Editing an antibody Fv against a bacterial ATP-binding protein

The target is a bacterial ATP-binding protein, possibly one domain of it: MQQGESLTLEFKSDAKCLPDCDLIAAVVSLANTNGGSLILGVEGSGEVTGLHRKHQSMQGLSAFIANKTTPPVFVEVIGHQLDDCTIAQIIVQKSRQLISTSEDLLQHRRFVVA

The starting Fv, numbered sequentially along each chain: VH: EVHLVESGGGLVQPGRSLRLSCAASGFLALIGSMHWVRQAPGKGLEWVSDINQDGSRTGYADSVKGRFTVSRDNAKNSLYLQMNSLRGEDTAIYYCAKGYIFRGGGRTKRFSVWGQGTTVTVSS VL: DIQMTQSPILLSASVGDRVTITCRASQSIGDNLNWYQQRTNGSPRLLIYAASSLRSGVPSRFSGSGSGTDFTLTINSLQPDDEADYYCQQIDSSNRATFGAGTRLEIK

Computed backbone of the complex, before any changes:
């Protein structure tokens, strides 16, 4: 069995400190489709730009994501060192339930599931 | 960690073809470019070919252009070099190398990881 | 095409010596210059990137300098394990790489 069955990779720049709402939206998108990995610190072109200084610690990121998603999405977060750059891999499993952001619950009605 | 393992080398007659493979390990190998570099016996390093992350752009040294074709299969995390119309001067150890392009803050391109090489001998 | 001219071709020195290897580009390449080490029967290994940035895990006795067209690799206090071939390299905007012809460092 090939190890690459779920090779969906989504790249997000963190050069300008990716906003939390964009991070959560990307996680939700992966969870609601086929799952995969969200890669922070790599441009869409494949250029490595690394994590922003404010994001160098990945401690608590999984808990943050779970708190901001409904139902909670539990991810694995792995830091990778490429020479003098750090990038983050956020592993997102496909959800059996439709995931929304917790902010959607506070401000607007939930996304209607048919 | 990225690890690269080349295979497919051997003894082959001039005019024939050979296909080299480079098996990469780890998802980090999917990021950035892959390269082929060769070294003839007793000689220096010679860049041969490159392919970008999604395979949409390839490059070749003038000495191999039109005869060699580089490709990658990201589902298998593998790089290939199809070598046609082989000549004696193609005799070399062929290395697979992982390139990253770093941007911002004076960063440069470089070949960060190399395989152990596979030997191609083109002889009558 | 950018040519990389490396000198000397052969360098013989003793443990503890300071040695310098030079590399000249045929046109300005800024600081886009890498140095690689290749021991006998080994694969190349990146030592220095961006002309002067020491790769993690490389001993501090290795240093690089230069910009534009003229670059040097300096090894302070040679060790026996430094016996190797050394190559400079540039990679252009089209990902074409050019290596110097190499310098063989022999430890006497």
């Amino acid at each position: 069995m090939q190890q690459g069955e779920s090779l969906t990779l989504e790249f997000k720049s963190d050069a300008k400190c990716l906003p939390d709402c964009d991070l959560i939206a990307a996680v939700v998108s992966l969870a609601n489709t086929n799952g995969g990995s969200l890669i922070l610190g790599v441009e869409g072109s494949g250029e490595v730009t690394g994590l922003h200084r404010k994001h160098q610690s990945m401690q608590g990121l999984s808990a943050f994501i779970a708190n901001k998603t409904t139902p909670p999405v539990f991810v694995e977060v792995i830091g990778h060192q490429l020479d003098d750059c750090t990038i983050a891999q956020i592993i997102v499993q496909k959800s059996r339930q439709l995931i929304s952001t917790s902010e959607d619950l506070l401000q607007h009605r939930r996304f209607v599931v048919a | 960690e990225v690890h690269l393992v080349e295979s497919g080398g051997g003894l082959v007659q001039p005019g024939r073809s050979l296909r080299l493979s480079c098996a990469a390990s780890g998802f980090l190998a999917l990021i950035g470019s892959m390269h082929w570099v060769r070294q003839a016996p007793g000689k220096g390093l010679e860049w041969v070919s490159d392919i970008n992350q999604d395979g949409s752009r390839t490059g070749y040294a003038d000495s191999v252009k039109g005869r060699f074709t580089v490709s990658r299969d990201n589902a298998k995390n593998s790089l290939y070099l199809q070598m046609n119309s082989l000549r004696g001067e193609d005799t070399a150890i062929y290395y697979c190398a992982k390139g990253y392009i770093f941007r911002g803050g004076g960063r440069t391109k470089r070949f960060s990881v190399w395989g152990q090489g596979t030997t191609v001998t083109v002889s009558s | 095409d950018i040519q990389m001219t490396q000198s000397p071709i052969l360098l013989s020195a003793s443990v503890g010596d300071r040695v310098t290897i030079t590399c000249r580009a045929s046109q300005s390449i800024g600081d886009n210059l890498n140095w690689y080490q290749q021991r006998t029967n080994g694969s190349p290994r990146l030592l220095i990137y961006a002309a002067s940035s020491l790769r993690s895990g490389v001993p501090s006795r290795f240093s690089g300098s230069g910009s534009g067209t003229d670059f040097t690799l300096t090894i302070n206090s040679l060790q026996p394990d430094d016996e190797a071939d050394y190559y400079c390299q540039q990679i252009d905007s089209s990902n074409r790489a050019t290596f110097g012809a190499g310098t063989r460092l022999e430890i006497k």

All structures and outcomes here come from computation, and none from experiment.

1. The binder bearing heavy-chain G99L and I101V is predicted to outperform the starting design. Heavy-chain Val101, in CDR-H3, does what isoleucine did, resting against target Glu47 and forming a backbone hydrogen bond with target Val48. Position 99 has no lasting contact as glycine or leucine. The contacts do not explain the gain. Both edits carry forward into the parent, the design on which the next edits are made.

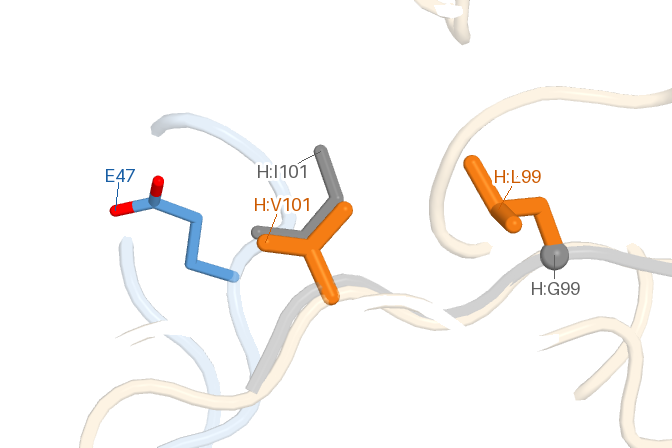
Heavy-chain I101V and G99L with target Glu47, showing old side chains in gray, new ones in orange and the target in blue. Each close-up shows one of several predicted models, with close polar atoms joined by dashes; the discussion ignores those that don't recur across predictions.

2. The modelled affinity of the variant with heavy-chain L28Y and R103V and light-chain R55K comes out far behind the parent's. No reliable binding pose emerges. In the parent, heavy-chain Leu28 lies against target His80, Leu82 and Ile87, while heavy-chain Arg103 and light-chain Arg55 form salt bridges with target Glu47 and Asp83, respectively. Added bulk or weakened charge pairing could be responsible.

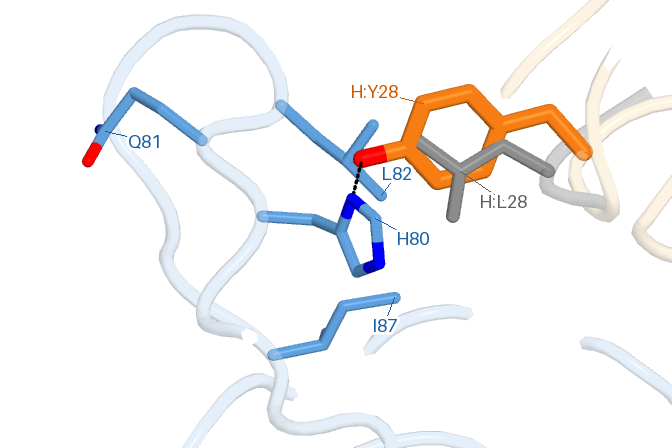
Heavy-chain L28Y with target His80, Gln81, Leu82 and Ile87.

3. For heavy-chain Y100W and V101T with light-chain S53N, predicted affinity is essentially unaltered. Heavy-chain Trp100 keeps target Leu82 and also reaches Val48, heavy-chain Thr101 preserves valine's contacts, and light-chain position 53 stays unengaged. Elsewhere, heavy-chain Leu28 loses target Ile87, and heavy-chain Arg107 loses its salt bridge to target Glu47. Gains and losses may cancel. The parent stands.

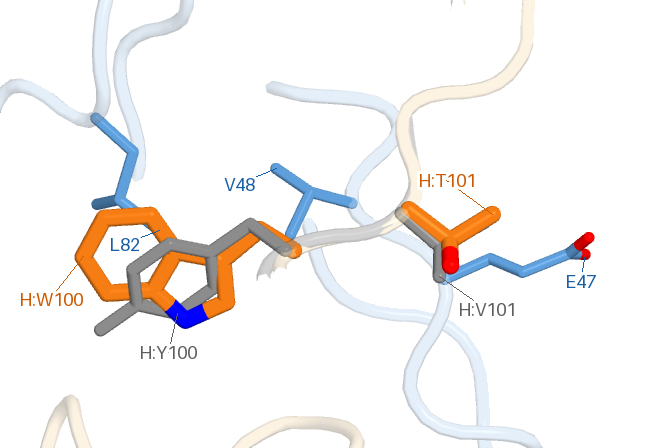
Heavy-chain V101T and Y100W with target Glu47, Val48 and Leu82.

4. If heavy-chain G32S is tested, it is expected to come out far behind the parent. Neither residue holds a contact with the target, yet heavy-chain Leu28, Leu30 and Phe102 lose target Ile87, Leu9 and Leu82, respectively. Glycine may permit a CDR-H1 shape or a close fit that even a small side chain disturbs. Gly32 stays.

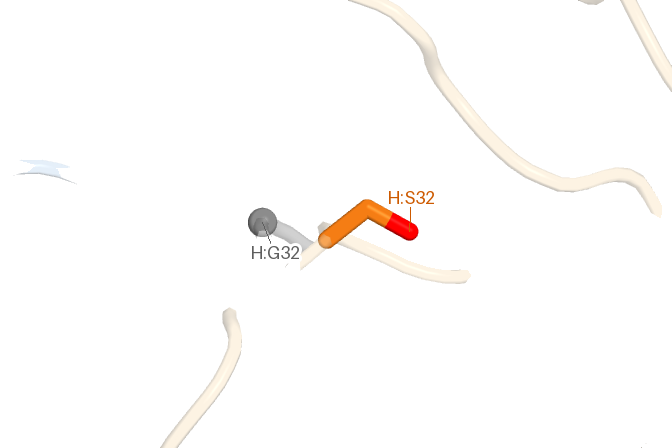
Heavy-chain G32S, with no target residue near enough to draw.

5. The binder bearing heavy-chain F27S and R103N and light-chain Y49D is predicted to underperform the parent badly. It cannot be placed on the target with confidence. The edits remove the heavy-chain ring that meets target Ile39, His80 and Gln89, and the arginine paired with target Glu47. They also put an acid where light-chain Tyr49 hydrogen-bonds to target Asp84, which could cause repulsion. None is kept.

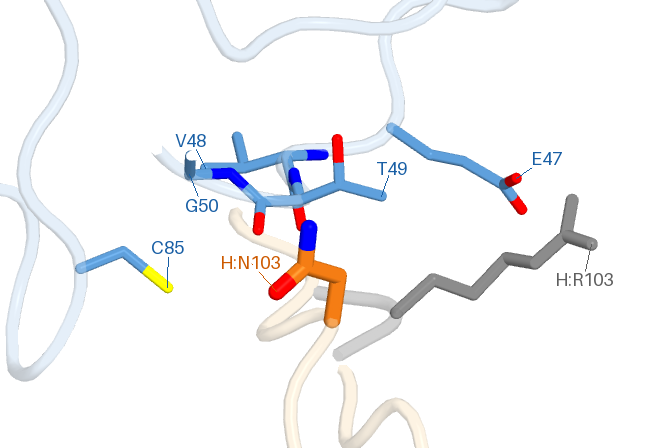
Heavy-chain R103N, laid onto the parent's pose, with target Glu47, Val48, Thr49, Gly50 and Cys85.

6. The computed affinity of the heavy-chain V101E variant comes out about even with the parent's. The glutamate brings negative charge close to target Glu47, but still lies against it and keeps the backbone hydrogen bond to target Val48. This position seems to work mainly through its backbone, leaving the side chain free to vary. Valine stays.

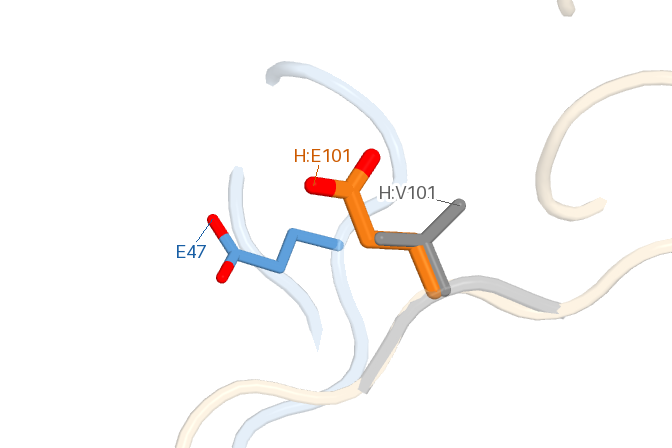
Heavy-chain V101E with target Glu47.

7. For heavy-chain R107I, predicted affinity is improved. The arginine, in CDR-H3, formed a salt bridge with target Glu47, whereas isoleucine finds no steady partner. Heavy-chain Leu28 also loses target Ile87. These losses do not account for the gain, though they suggest that this salt bridge is dispensable. The variant becomes the parent.

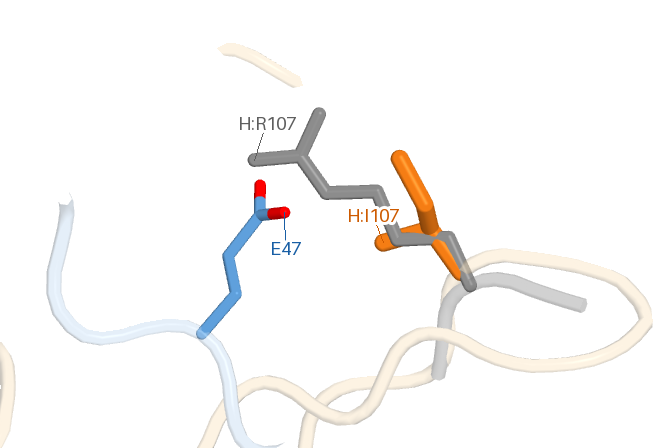
Heavy-chain R107I with target Glu47.

8. If heavy-chain I31V is tested, it is expected to fall far behind the parent. Valine, one carbon smaller, keeps target Phe11 and Gly46 but no longer reaches Val42, and the pose shifts. Heavy-chain Phe27 and Leu30 lose target Leu9, and heavy-chain Leu28 loses target His80. New contacts from heavy-chain Phe27 to target Ile87 and heavy-chain Tyr100 to target Asp83 do not compensate. Isoleucine appears to seat CDR-H1 on this hydrophobic patch, and it stays.

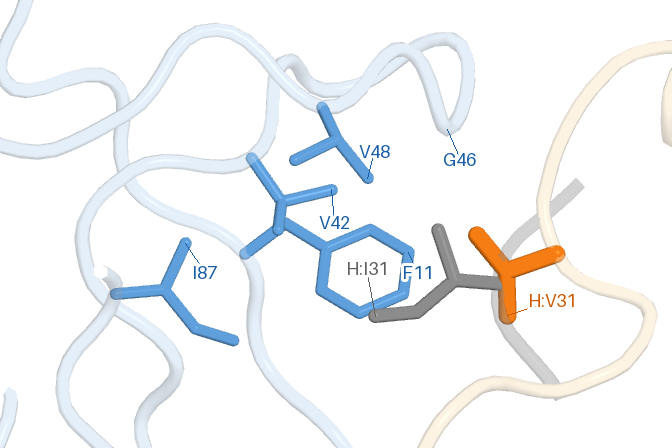
Heavy-chain I31V with target Phe11, Val42, Gly46, Val48 and Ile87.

9. The binder bearing heavy-chain L28F and V101D and light-chain R55L is predicted to do much worse than the parent. Its placement is too uncertain to assign contacts. The edits enlarge the side chain facing target His80 and Leu82, set an acid beside target Glu47, and remove a salt bridge to target Asp83. Since glutamate is tolerated at heavy-chain position 101, the other two edits look more suspect, but neither is isolated.

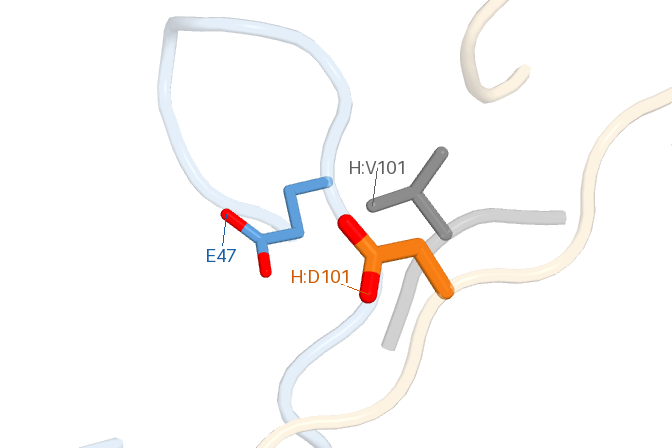
Heavy-chain V101D with target Glu47.

10. The modelled affinity of the variant with heavy-chain L28F and S112A comes out far below the parent's. Heavy-chain Phe28 keeps target Leu82 but trades His80 for Ile87, and alanine gives up serine's faint contact with target Asp83. Heavy-chain Phe27 and Ile31 also lose target Leu9 and Gly46, respectively. The ring may displace CDR-H1, although the missing hydroxyl could matter too.

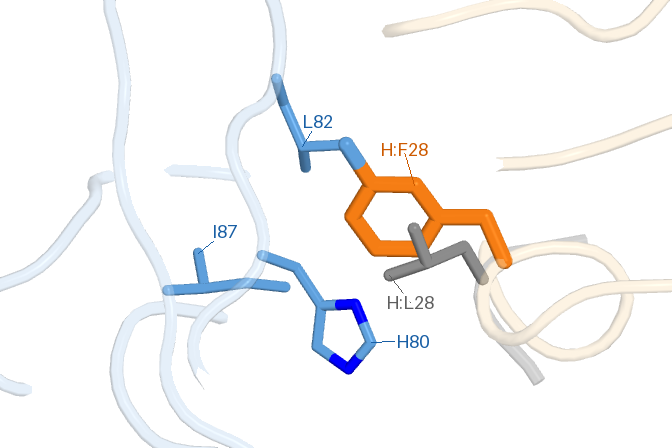
Heavy-chain L28F with target His80, Leu82 and Ile87.

11. For heavy-chain F27I, I31L and S112Q, predicted affinity is compromised. Heavy-chain Ile27 keeps target Ile39 and Gln89 but loses Leu9 and His80. Heavy-chain Leu31, like valine before it, misses target Val42, hinting that shape matters here. Heavy-chain Gln112 only grazes target Asp83, as serine did. Elsewhere in the heavy chain, Leu28 swaps target His80 for Ile87, Tyr100 loses target Leu82, and Phe102 loses target Asp83. The parent stands.

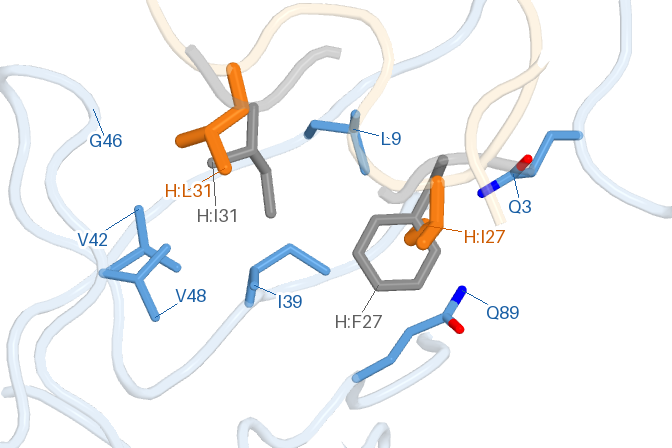
Heavy-chain F27I and I31L with target Gln3, Leu9, Ile39, Val42, Gly46, Val48 and Gln89.

12. If heavy-chain Y100F, V101I and F102Y are tested together, they are expected to come out roughly level with the parent. Heavy-chain Tyr102 retains target Val48, Leu82, Asp83 and Cys85 and adds a hydrogen bond to Asp83. Heavy-chain Phe100 leaves target Leu82 and merely brushes Val48, while heavy-chain Ile101 matches valine's contacts. Heavy-chain Leu28 loses target His80. The new bond may offset the lost packing. The edits are not kept.

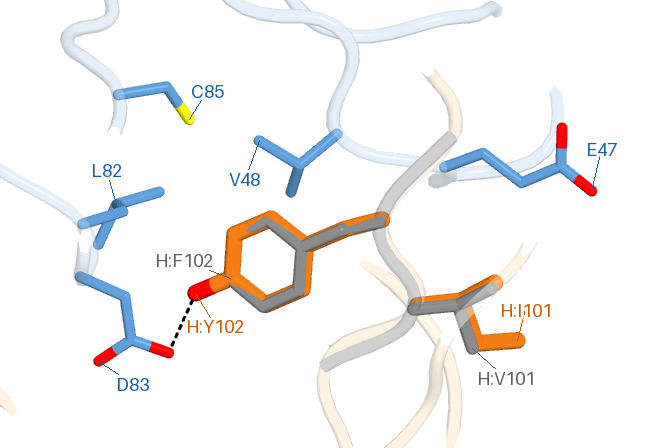
Heavy-chain F102Y and V101I with target Glu47, Val48, Leu82, Asp83 and Cys85.

13. The binder bearing heavy-chain G32K and Y100F and light-chain Y49R is predicted to underperform the parent by a wide margin. No convincing complex is obtained. In the parent, heavy-chain Gly32 skims target Gly46, heavy-chain Tyr100 rests on target Leu82, and light-chain Tyr49 just reaches target Asp84. Given the cost of serine at heavy-chain position 32, the larger lysine is a plausible but unproven cause.

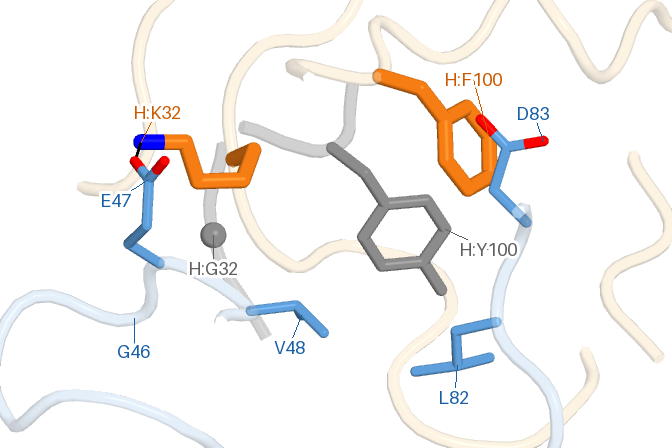
Heavy-chain Y100F and G32K with target Gly46, Glu47, Val48, Leu82 and Asp83.

14. The computed affinity of the variant with heavy-chain F102L, R103K and S112D comes out far behind the parent's. Its pose is unresolved. Leucine replaces a ring spanning target Val48, Leu82, Asp83 and Cys85, lysine changes the geometry of the charge facing target Glu47, and aspartate puts an acid near target Asp83. Any of these could contribute.

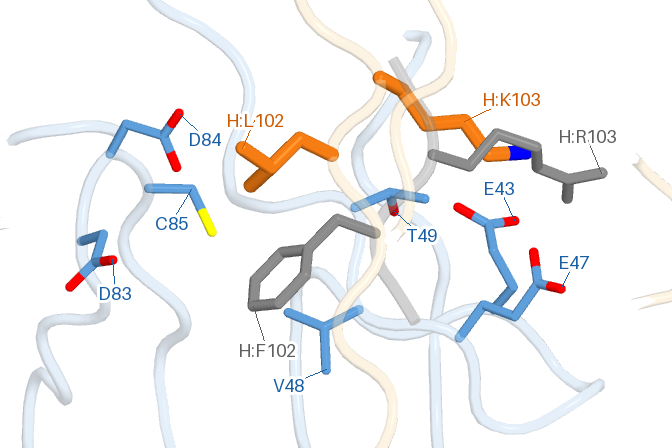
Heavy-chain F102L and R103K with target Glu43, Glu47, Val48, Thr49, Asp83, Asp84 and Cys85.

15. For heavy-chain L28V, A29F and G104R, predicted affinity is improved. Heavy-chain Val28 leaves target Leu82 and lies against Leu9, Ile39 and His80, all of which heavy-chain Phe27 relinquishes. Heavy-chain Phe29, like alanine, has no lasting contact. Where glycine had no steady partner, heavy-chain Arg104 hydrogen-bonds to the backbone of target Thr49 and leans on target Cys85. The gain may come from CDR-H1 repacking, the longer reach of CDR-H3, or both. All three edits are kept.

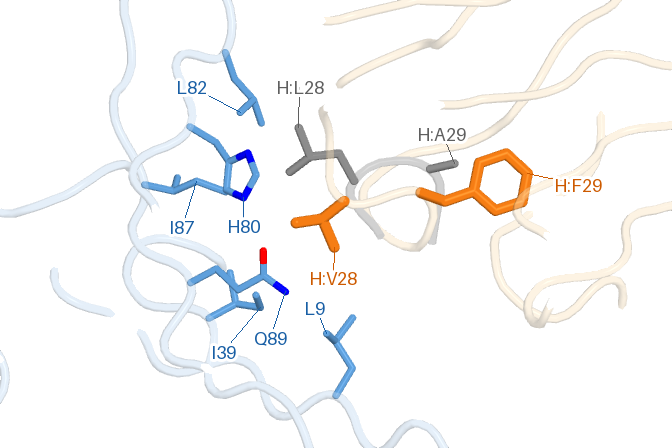
Heavy-chain L28V and A29F with target Leu9, Ile39, His80, Leu82, Ile87 and Gln89.

The best design carries heavy-chain L28V, A29F, G99L, I101V, G104R and R107I. It is predicted to bind far better than the start, and its interface is modelled with confidence.

Its sequence: VH: EVHLVESGGGLVQPGRSLRLSCAASGFVFLIGSMHWVRQAPGKGLEWVSDINQDGSRTGYADSVKGRFTVSRDNAKNSLYLQMNSLRGEDTAIYYCAKLYVFRRGGITKRFSVWGQGTTVTVSS VL: DIQMTQSPILLSASVGDRVTITCRASQSIGDNLNWYQQRTNGSPRLLIYAASSLRSGVPSRFSGSGSGTDFTLTINSLQPDDEADYYCQQIDSSNRATFGAGTRLEIK

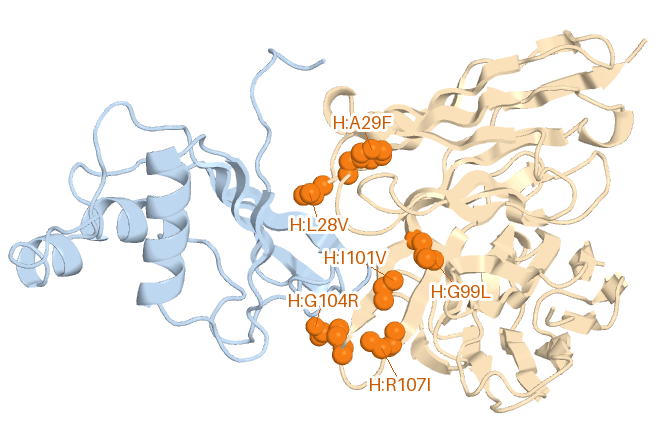
The final complex, with the target pale blue, the binder pale orange and side chains that differ from the start as orange spheres.

The predictions favor closely fitted aliphatic side chains in heavy-chain CDR-H1: Val28 and Leu30 on the target strand surface around Leu9, and Ile31 against target Phe11 and Val42, followed by Gly32. In CDR-H3, they favor aromatic rings at positions 100 and 102 near target Leu82, and backbone hydrogen bonds from positions 101 and 103 to target Val48, with position 101 accepting varied side chains. In the best model, heavy-chain Arg103 pairs with target Glu43 and heavy-chain Arg104 reaches target Thr49. The target's acidic Asp83 and Asp84 loop is met by basic and hydroxyl groups: heavy-chain Arg110 and Ser112, and light-chain Arg55 and Tyr49.

The predictions argue most clearly against shortening heavy-chain Ile31 or adding a side chain at Gly32. Aromatic residues at heavy-chain position 28 and replacements of heavy-chain Arg103 or Ser112, or of light-chain Tyr49 or Arg55, also look best avoided, though that evidence comes only from combined edits.